The target is a CdiI immunity protein domain-containing protein from Pelomonas sp. Root1217, possibly just one domain of it. The site is a mostly helical surface that mixes hydrophobic and charged side chains.

Target sequence: MKPESSYLASLGELATLKSTIGGWYHQDAYLDFETDDDIWRSIVEGRDGDEMRRLTAQIVDLLLREDHEVLGLWNTHAHSHRLDDANEAREFFGAMLKFFKGAAK

The binder is a nanobody that starts as: QVQLVETGGGLVQAGGSLRLSCATSGFTPTLADMGWYRQAPGKERELVASIDFLGKINYADSVKGRFTISRDNAKNTISLEMNSLKPDDTAVYYCNIDDLASFDDDNWGQGTQVTVSS

Predicted structure:
Amino acid sequence: MKPESSYLASLGELATLKSTIGGWYHQDAYLDFETDDDIWRSIVEGRDGDEMRRLTAQIVDLLLREDHEVLGLWNTHAHSHRLDDANEAREFFGAMLKFFKGAAK
Amino acid sequence: QVQLVETGGGLVQAGGSLRLSCATSGFTPTLADMGWYRQAPGKERELVASIDFLGKINYADSVKGRFTISRDNAKNTISLEMNSLKPDDTAVYYCNIDDLASFDDDNWGQGTQVTVSS
Repeated sequence: MKPESSYLASLGELATLKSTIGGWYHQDAYLDFETDDDIWRSIVEGRDGDEMRRLTAQIVDLLLREDHEVLGLWNTHAHSHRLDDANEAREFFGAMLKFFKGAAK
Repeated sequence: QVQLVETGGGLVQAGGSLRLSCATSGFTPTLADMGWYRQAPGKERELVASIDFLGKINYADSVKGRFTISRDNAKNTISLEMNSLKPDDTAVYYCNIDDLASFDDDNWGQGTQVTVSS
């Protein structure tokens, strides 16, 4: 168990996804990275296979939920910018999921 | 296990029409990307038309305006209406489903032959 397990428990459901969004989509994310693909590559490089399987499973879980939960997860945990449209949020998480599935090869 | 069965192929004269159909089962409908691909002898398989899980439709430039992809979730079918067919459209056509909720292997049907004579 990683030292961060008590923090993850404090996030409740979808904790791996929430912590990933909060950690990589900080207020300076687009100063550190040029594109979302660059951010997603950094996420993959920082994680082992079990962590990535957990992350992708949580993205799937989120995408099966109601619009307000999808949009709300982003707007609560991302610090880089807000999204105004649930379809925009679904498009973002869908693209992220496809990227992670492609990186798993 | 996802099952895919293509039907509707055949021999048609240039300028003619065909409607391909793909019977589908075993996937998560709200998280599936779907598409039609084709492969001519000696060539790579290429995308013809797709519908993503949000309903966004894309076509290859070579078929835009002539082909129409559609999805009927109640019947679990994906269709490709092909009009103004050209000899260059001759290929084996495959449907494909990418279930984003699944990490299983690719879901390809056996394909259906479309032959367009001049």

Numbering is sequential along each chain, not by an antibody scheme. All structures and binding outcomes here are computational estimates, and none has been measured. Each variant is made from the running best, initially the starting design.

Variant 1 changes leucine 31 to serine, aspartate 33 to glycine, leucine 54 to lysine and aspartate 99 to phenylalanine. The old residues touch target Leu63 and Leu64, Lys98, Arg90 and Glu91, and Lys101, respectively. According to the prediction, it binds far worse than the running best. No reliable pose emerges, perhaps because hydrophobic packing and a salt bridge go together.

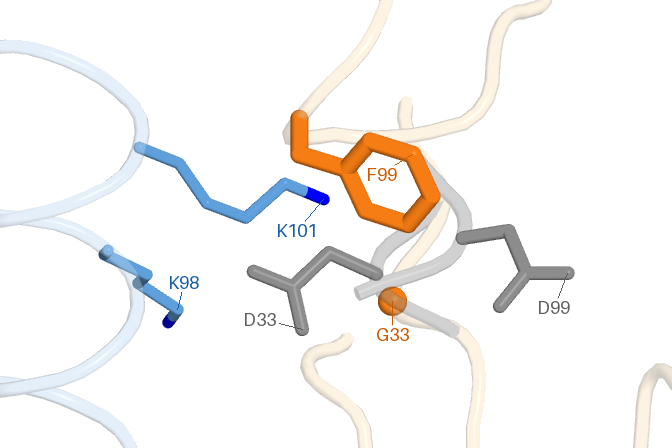
Aspartate 99 to phenylalanine and aspartate 33 to glycine on the earlier pose, with old side chains gray, new ones orange, and target Lys98 and Lys101 blue. Each close-up shows one of several predicted models, with close polar atoms joined by dashes; the text goes by what most predictions agree on, which may be fewer bonds.

Variant 2 changes leucine 31 to tyrosine, aspartate 33 to valine, serine 102 to aspartate and phenylalanine 103 to tryptophan. Binder Leu31 meets the target leucines, Asp33 pairs with target Lys98, and Ser102 and Phe103 touch target Lys101. The predicted binding call is greatly weakened. The binder cannot be placed with confidence, leaving the cause open.

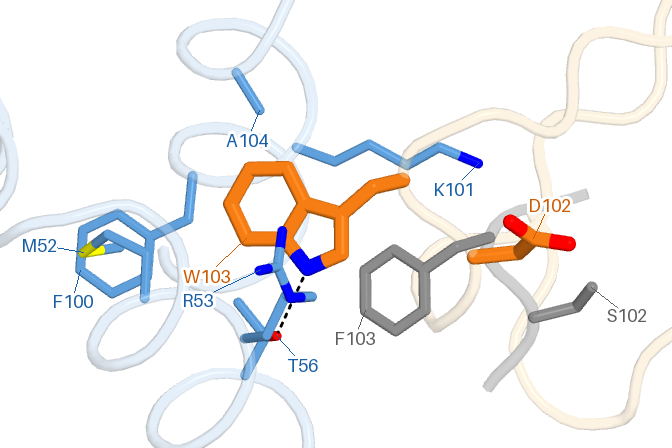
Phenylalanine 103 to tryptophan and serine 102 to aspartate, near target Thr56, Phe100 and Lys101.

Variant 3 changes threonine 28 to isoleucine, alanine 32 to serine, aspartate 52 to asparagine and isoleucine 57 to leucine. Of these, only Thr28 grazes the target, at Leu64. The expected consequence is roughly preserved binding, and the running best stays. No new residue makes a lasting contact, which may explain the tolerance.

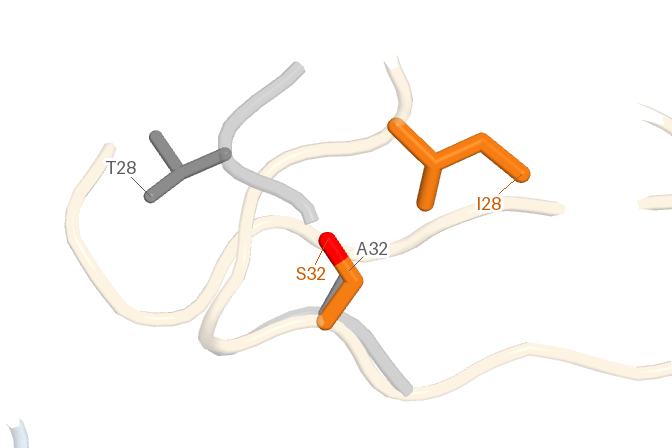
Threonine 28 to isoleucine and alanine 32 to serine, with the old binder laid onto the new pose.

Variant 4 changes leucine 54 to isoleucine, aspartate 98 to glutamate and leucine 100 to valine. Binder Leu54 rests against target Arg90 and Glu91, Asp98 pairs with target Lys101, and Leu100 lies on target Lys98. The prediction has it binding worse than the running best. Those contacts all survive, so they do not explain the drop, though binder Leu31 slips off target Leu63.

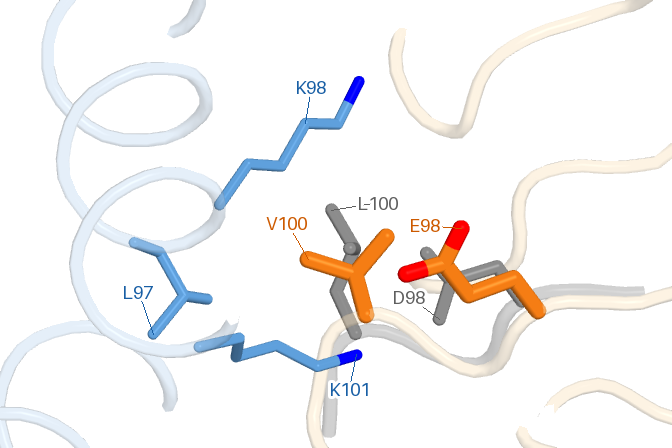
Leucine 100 to valine and aspartate 98 to glutamate, beside target Leu97, Lys98 and Lys101.

Variant 5 changes aspartate 33 to glycine and leucine 54 to isoleucine. Asp33 forms a salt bridge with target Lys98, while Leu54 covers target Arg90 and Glu91. The computed call is weakened binding. Ile54 keeps the packing, but Gly33 loses contact. Removing the acid is a plausible cost, although Ile54 also appears in variant 4 and may contribute.

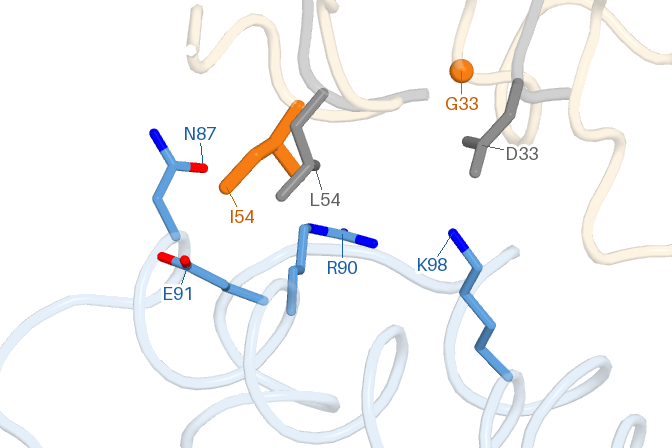
Leucine 54 to isoleucine and aspartate 33 to glycine, with target Arg90, Glu91 and Lys98.

Variant 6 changes alanine 32 to serine and lysine 56 to arginine. Ala32 has no stable contact, and Lys56 just brushes target Glu91. The modelled consequence is about the same binding, so neither edit is kept. Arg56 forms a salt bridge with target Glu91, but such pairs compete with water and may add little.

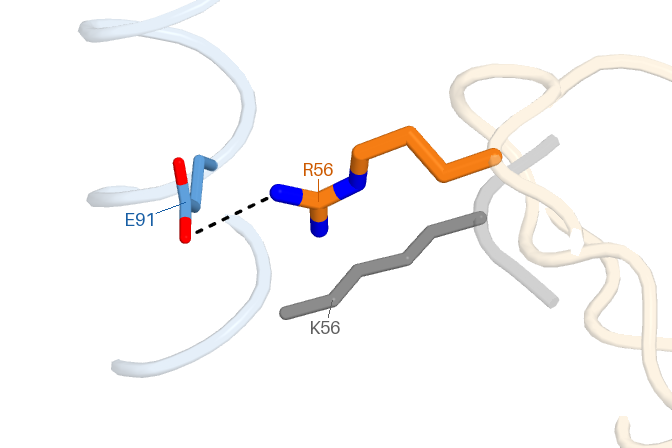
Lysine 56 to arginine, beside target Glu91.

Variant 7 changes aspartate 99 to tryptophan and alanine 101 to threonine, both in CDR3. The Asp99 backbone hydrogen-bonds to target Lys101, and Ala101 skims target Val60 and Lys101. It is predicted to bind worse than the running best. Trp99 keeps the bond and Thr101 settles against target Val60, but binder Leu100 loses its backbone bond to target Lys101. Bulkier residues may distort the loop.

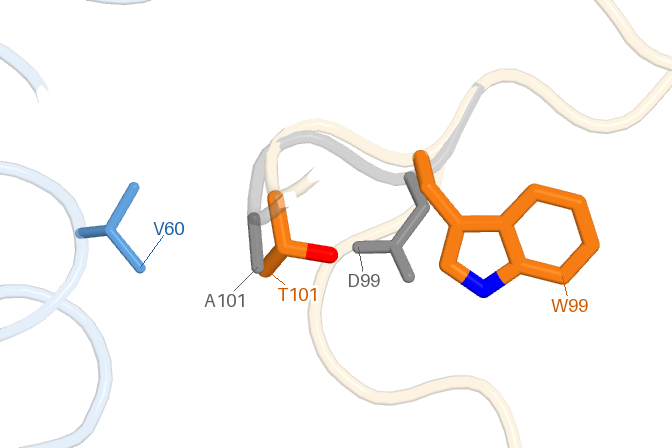
Aspartate 99 to tryptophan and alanine 101 to threonine, with target Val60.

Variant 8 changes aspartate 33 to glycine, leucine 54 to tryptophan, serine 102 to arginine and phenylalanine 103 to glutamate. Between them, the old residues touch target Thr56, Arg90, Glu91, Lys98 and Lys101. The predicted call is greatly weakened binding. Without a trustworthy pose, the missing Asp33 charge is only one possible reason.

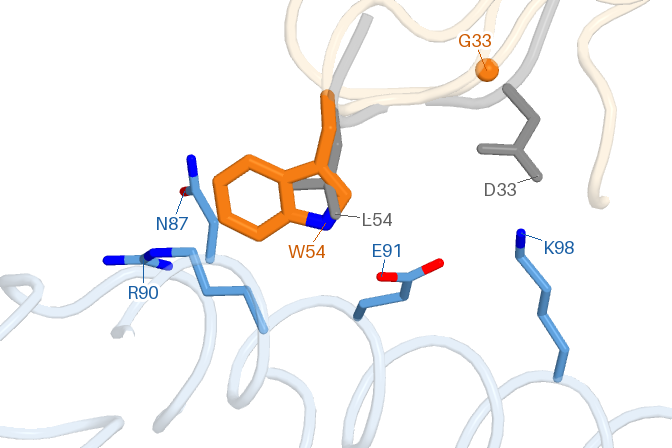
Leucine 54 to tryptophan and aspartate 33 to glycine on the earlier pose, with target Arg90, Glu91 and Lys98.

Variant 9 changes threonine 30 to arginine and phenylalanine 103 to methionine. Thr30 in CDR1 grazes target Leu64, and Phe103 in CDR3 lies against target Thr56 and Lys101. The predicted consequence is strengthened binding, and both edits enter the running best. Arg30 packs against target Leu64 and hydrogen-bonds to its backbone, despite the like charge of target Arg90 nearby. Met103 still meets target Lys101. Arginine's reach may supply a new anchor, but the edits are not tested apart.

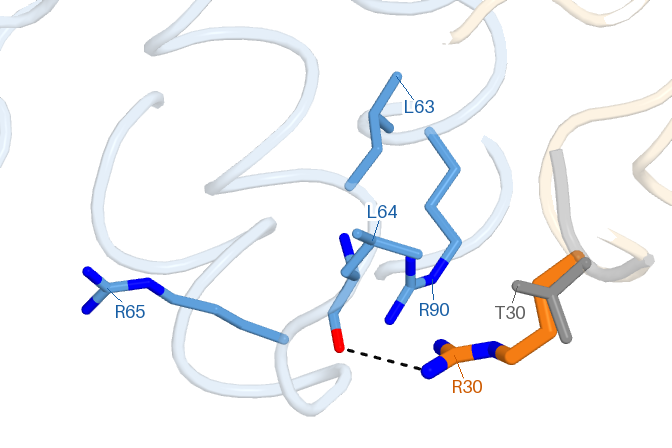
Threonine 30 to arginine, near target Leu63, Leu64, Arg65 and Arg90.

Variant 10 changes leucine 31 to phenylalanine and aspartate 98 to alanine. Leu31 sits on target Leu63 and Leu64, and Asp98 pairs with target Lys101. According to the prediction, it binds far worse than the running best. Phe31 also reaches target Val60, but Ala98 cannot form the salt bridge, and binder Arg30 loses its hydrogen bond. These losses probably outweigh both the added packing and a new bridge from binder Asp106 to target Lys101.

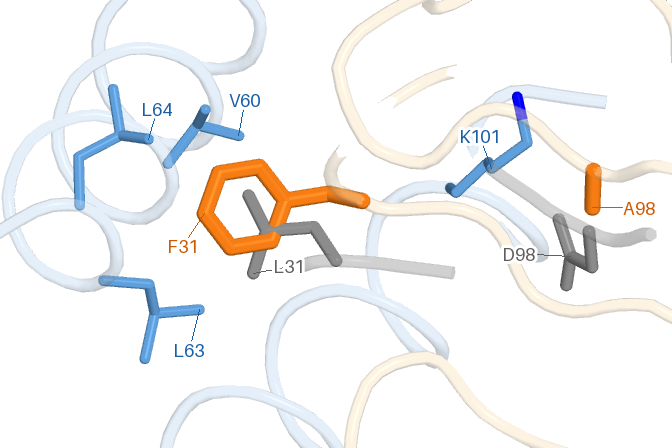
Leucine 31 to phenylalanine and aspartate 98 to alanine, with target Val60, Leu63, Leu64 and Lys101.

Variant 11 changes aspartate 98 to threonine and leucine 100 to lysine. Asp98 pairs with target Lys101, and Leu100 rests on target Leu97 and Lys98. The computed call is greatly weakened binding, with no dependable pose. Removing an acid and adding a positive charge beside target lysines likely causes repulsion.

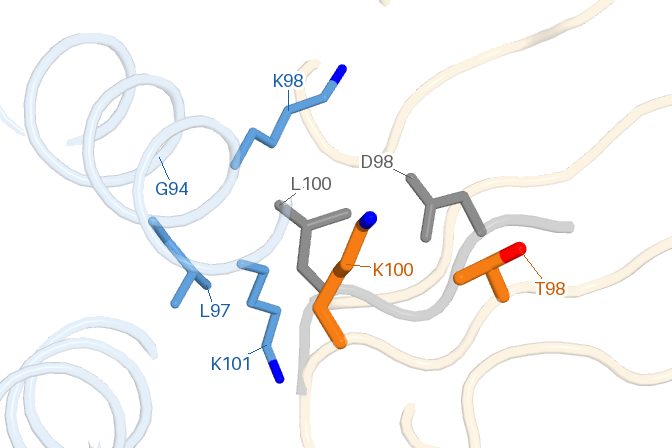
Leucine 100 to lysine and aspartate 98 to threonine, near target Leu97, Lys98 and Lys101.

Variant 12 changes aspartate 52 to asparagine, leucine 54 to valine and lysine 56 to arginine, all in CDR2. Asp52 has no lasting contact, Leu54 covers target Arg90 and Glu91, and Lys56 brushes that glutamate. The expected consequence is strengthened binding, and all three edits carry forward. Asn52 hydrogen-bonds to target Glu91, Arg56 forms a salt bridge with it, and Val54 adds packing against target Asn87. Removing an acid near the glutamate may help. Asn52 and Arg56 each appear earlier without a gain, so the benefit may need Val54 or the combination.

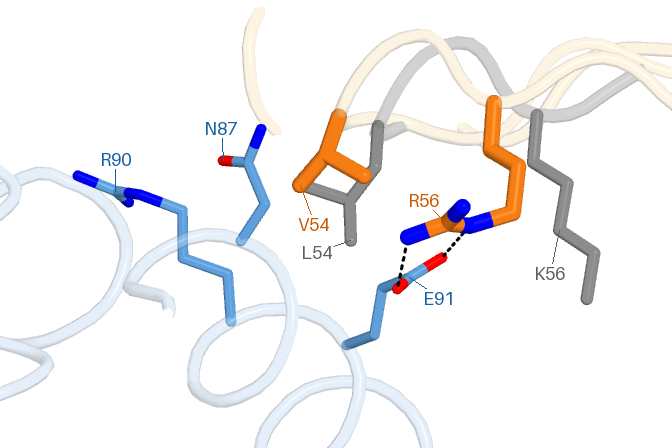
Leucine 54 to valine and lysine 56 to arginine, with target Asn87, Arg90 and Glu91.

Variant 13 changes leucine 31 to phenylalanine, aspartate 98 to glutamine and aspartate 99 to tyrosine. Leu31 meets the target leucines, Asp98 now bridges target Lys98 and Lys101, and the Asp99 backbone bonds to the latter. The prediction has it binding far worse than the running best. Its pose is uncertain, plausibly because CDR3 loses negative charge facing the lysines.

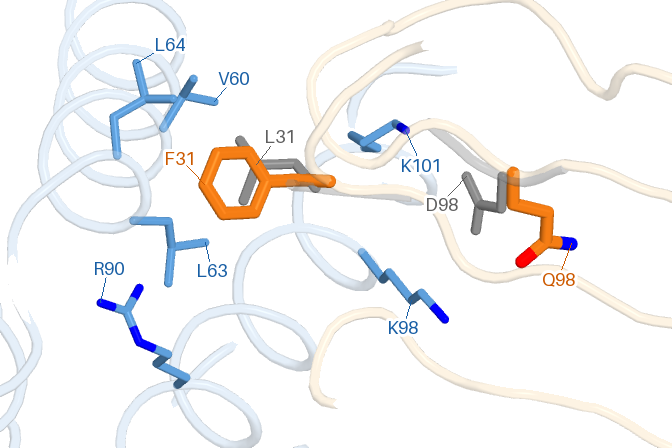
Leucine 31 to phenylalanine and aspartate 98 to glutamine, near target Leu63, Leu64, Lys98 and Lys101.

Variant 14 changes leucine 31 to arginine, aspartate 98 to asparagine and leucine 100 to glutamine. Leu31 covers target Leu63 and Leu64, while Asp98 and Leu100 both engage target Lys98 and Lys101. The modelled call is greatly weakened binding. No convincing pose remains, perhaps because both leucines turn polar and the acid disappears.

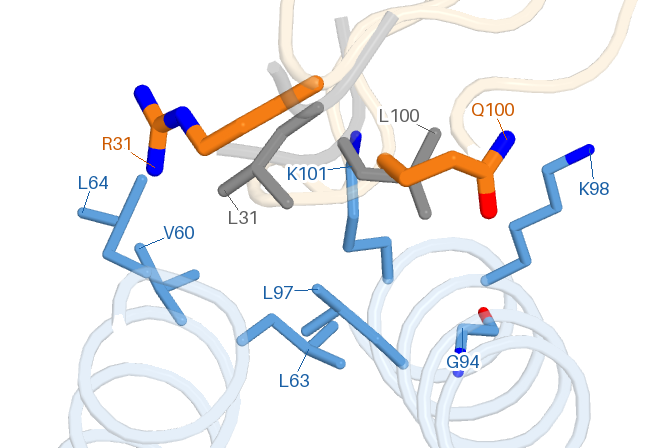
Leucine 100 to glutamine and leucine 31 to arginine on the earlier pose, with target Leu63, Leu64, Leu97 and Lys98.

Variant 15 changes arginine 30 to leucine, phenylalanine 53 to asparagine and aspartate 98 to glutamine. Arg30 holds target Leu64, Phe53 spans target Leu63, Arg90 and Gly94, and Asp98 bridges the target lysines. The predicted consequence is much weaker binding. Leu30 loses contact, Asn53 bonds to the backbone of target Arg90, and Gln98 bonds to target Lys98. Neutral hydrogen bonds seem poor substitutes for aromatic packing and salt bridges.

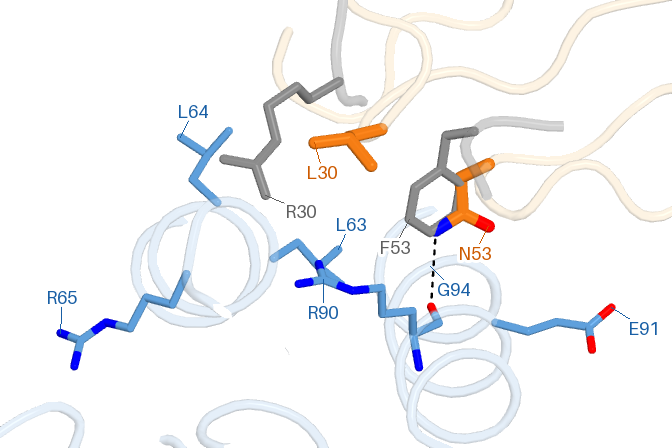
Phenylalanine 53 to asparagine and arginine 30 to leucine, with target Leu63, Leu64, Arg90 and Gly94.

Variant 16 changes proline 29 to serine, alanine 32 to serine, aspartate 105 to glycine and aspartate 106 to asparagine. Only Asp105 has a stable contact, a salt bridge with target Lys105. It is predicted to bind better than the running best, and all four edits are kept. None of the new residues holds a target contact, so the contacts do not explain the gain.

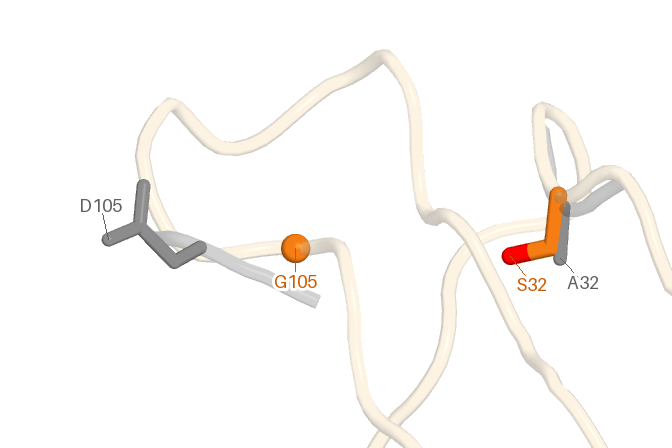
Aspartate 105 to glycine and alanine 32 to serine, with the old binder laid onto the new pose.

Variant 17 changes arginine 30 to isoleucine, arginine 56 to glycine, aspartate 99 to phenylalanine and serine 102 to aspartate. The arginines hold target Leu64 and Glu91, respectively, and the other two bond to target Lys101 through their backbones. The computed call is weakened binding. The bonds to Lys101 persist, but Ile30 only packs against target Leu64 and Gly56 loses contact. The missing arginine interactions are the likely cost.

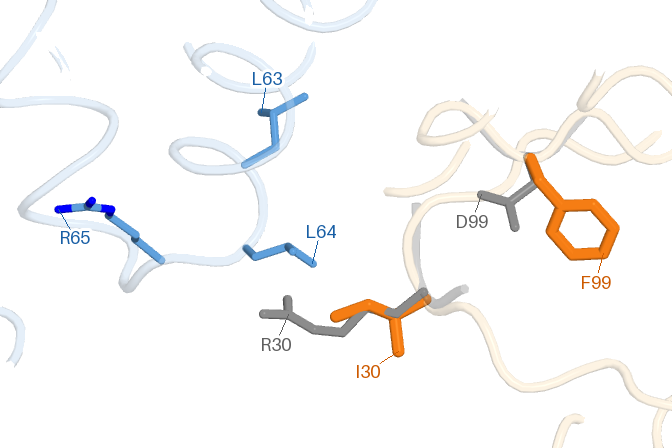
Arginine 30 to isoleucine and aspartate 99 to phenylalanine, with target Leu63, Leu64 and Arg65.

The overall best is variant 16, which also carries the edits of variants 9 and 12. It is predicted to bind far better than the start, with a confidently modelled interface.

Its sequence: QVQLVETGGGLVQAGGSLRLSCATSGFTSRLSDMGWYRQAPGKERELVASINFVGRINYADSVKGRFTISRDNAKNTISLEMNSLKPDDTAVYYCNIDDLASMDGNNWGQGTQVTVSS

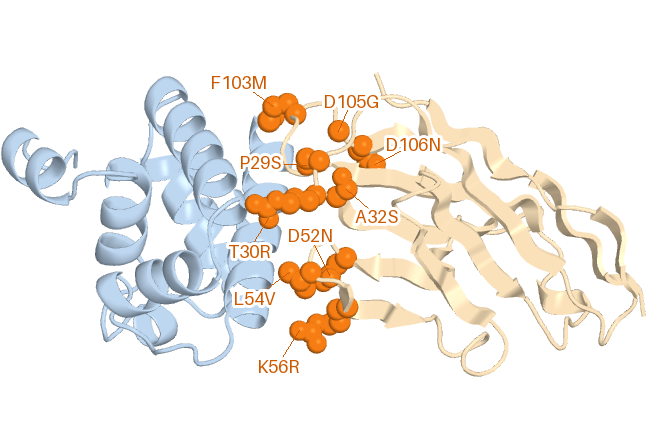
The whole final complex, with the target pale blue, the binder pale orange and side chains that differ from the start as orange spheres.

The predictions favor aspartates at binder positions 33 and 98, facing target Lys98 and Lys101, with the backbone at binder positions 99, 100 and 102 also holding Lys101. They favor hydrophobic Leu31, Phe53 and Leu100 across target Leu63, Leu64, Gly94 and Leu97. Binder Arg30 reaches the backbone of target Leu64, Met103 lies against target Lys101, and polar Asn52, compact Val54 and positive Arg56 surround target Glu91. Because edits always come in groups, individual preferences remain inferences. Still, every variant that replaces binder Leu31, Asp33, Phe53, Asp98, Asp99 or Leu100 is predicted to bind worse, which argues against removing acids near the target lysines or making the hydrophobic contacts polar.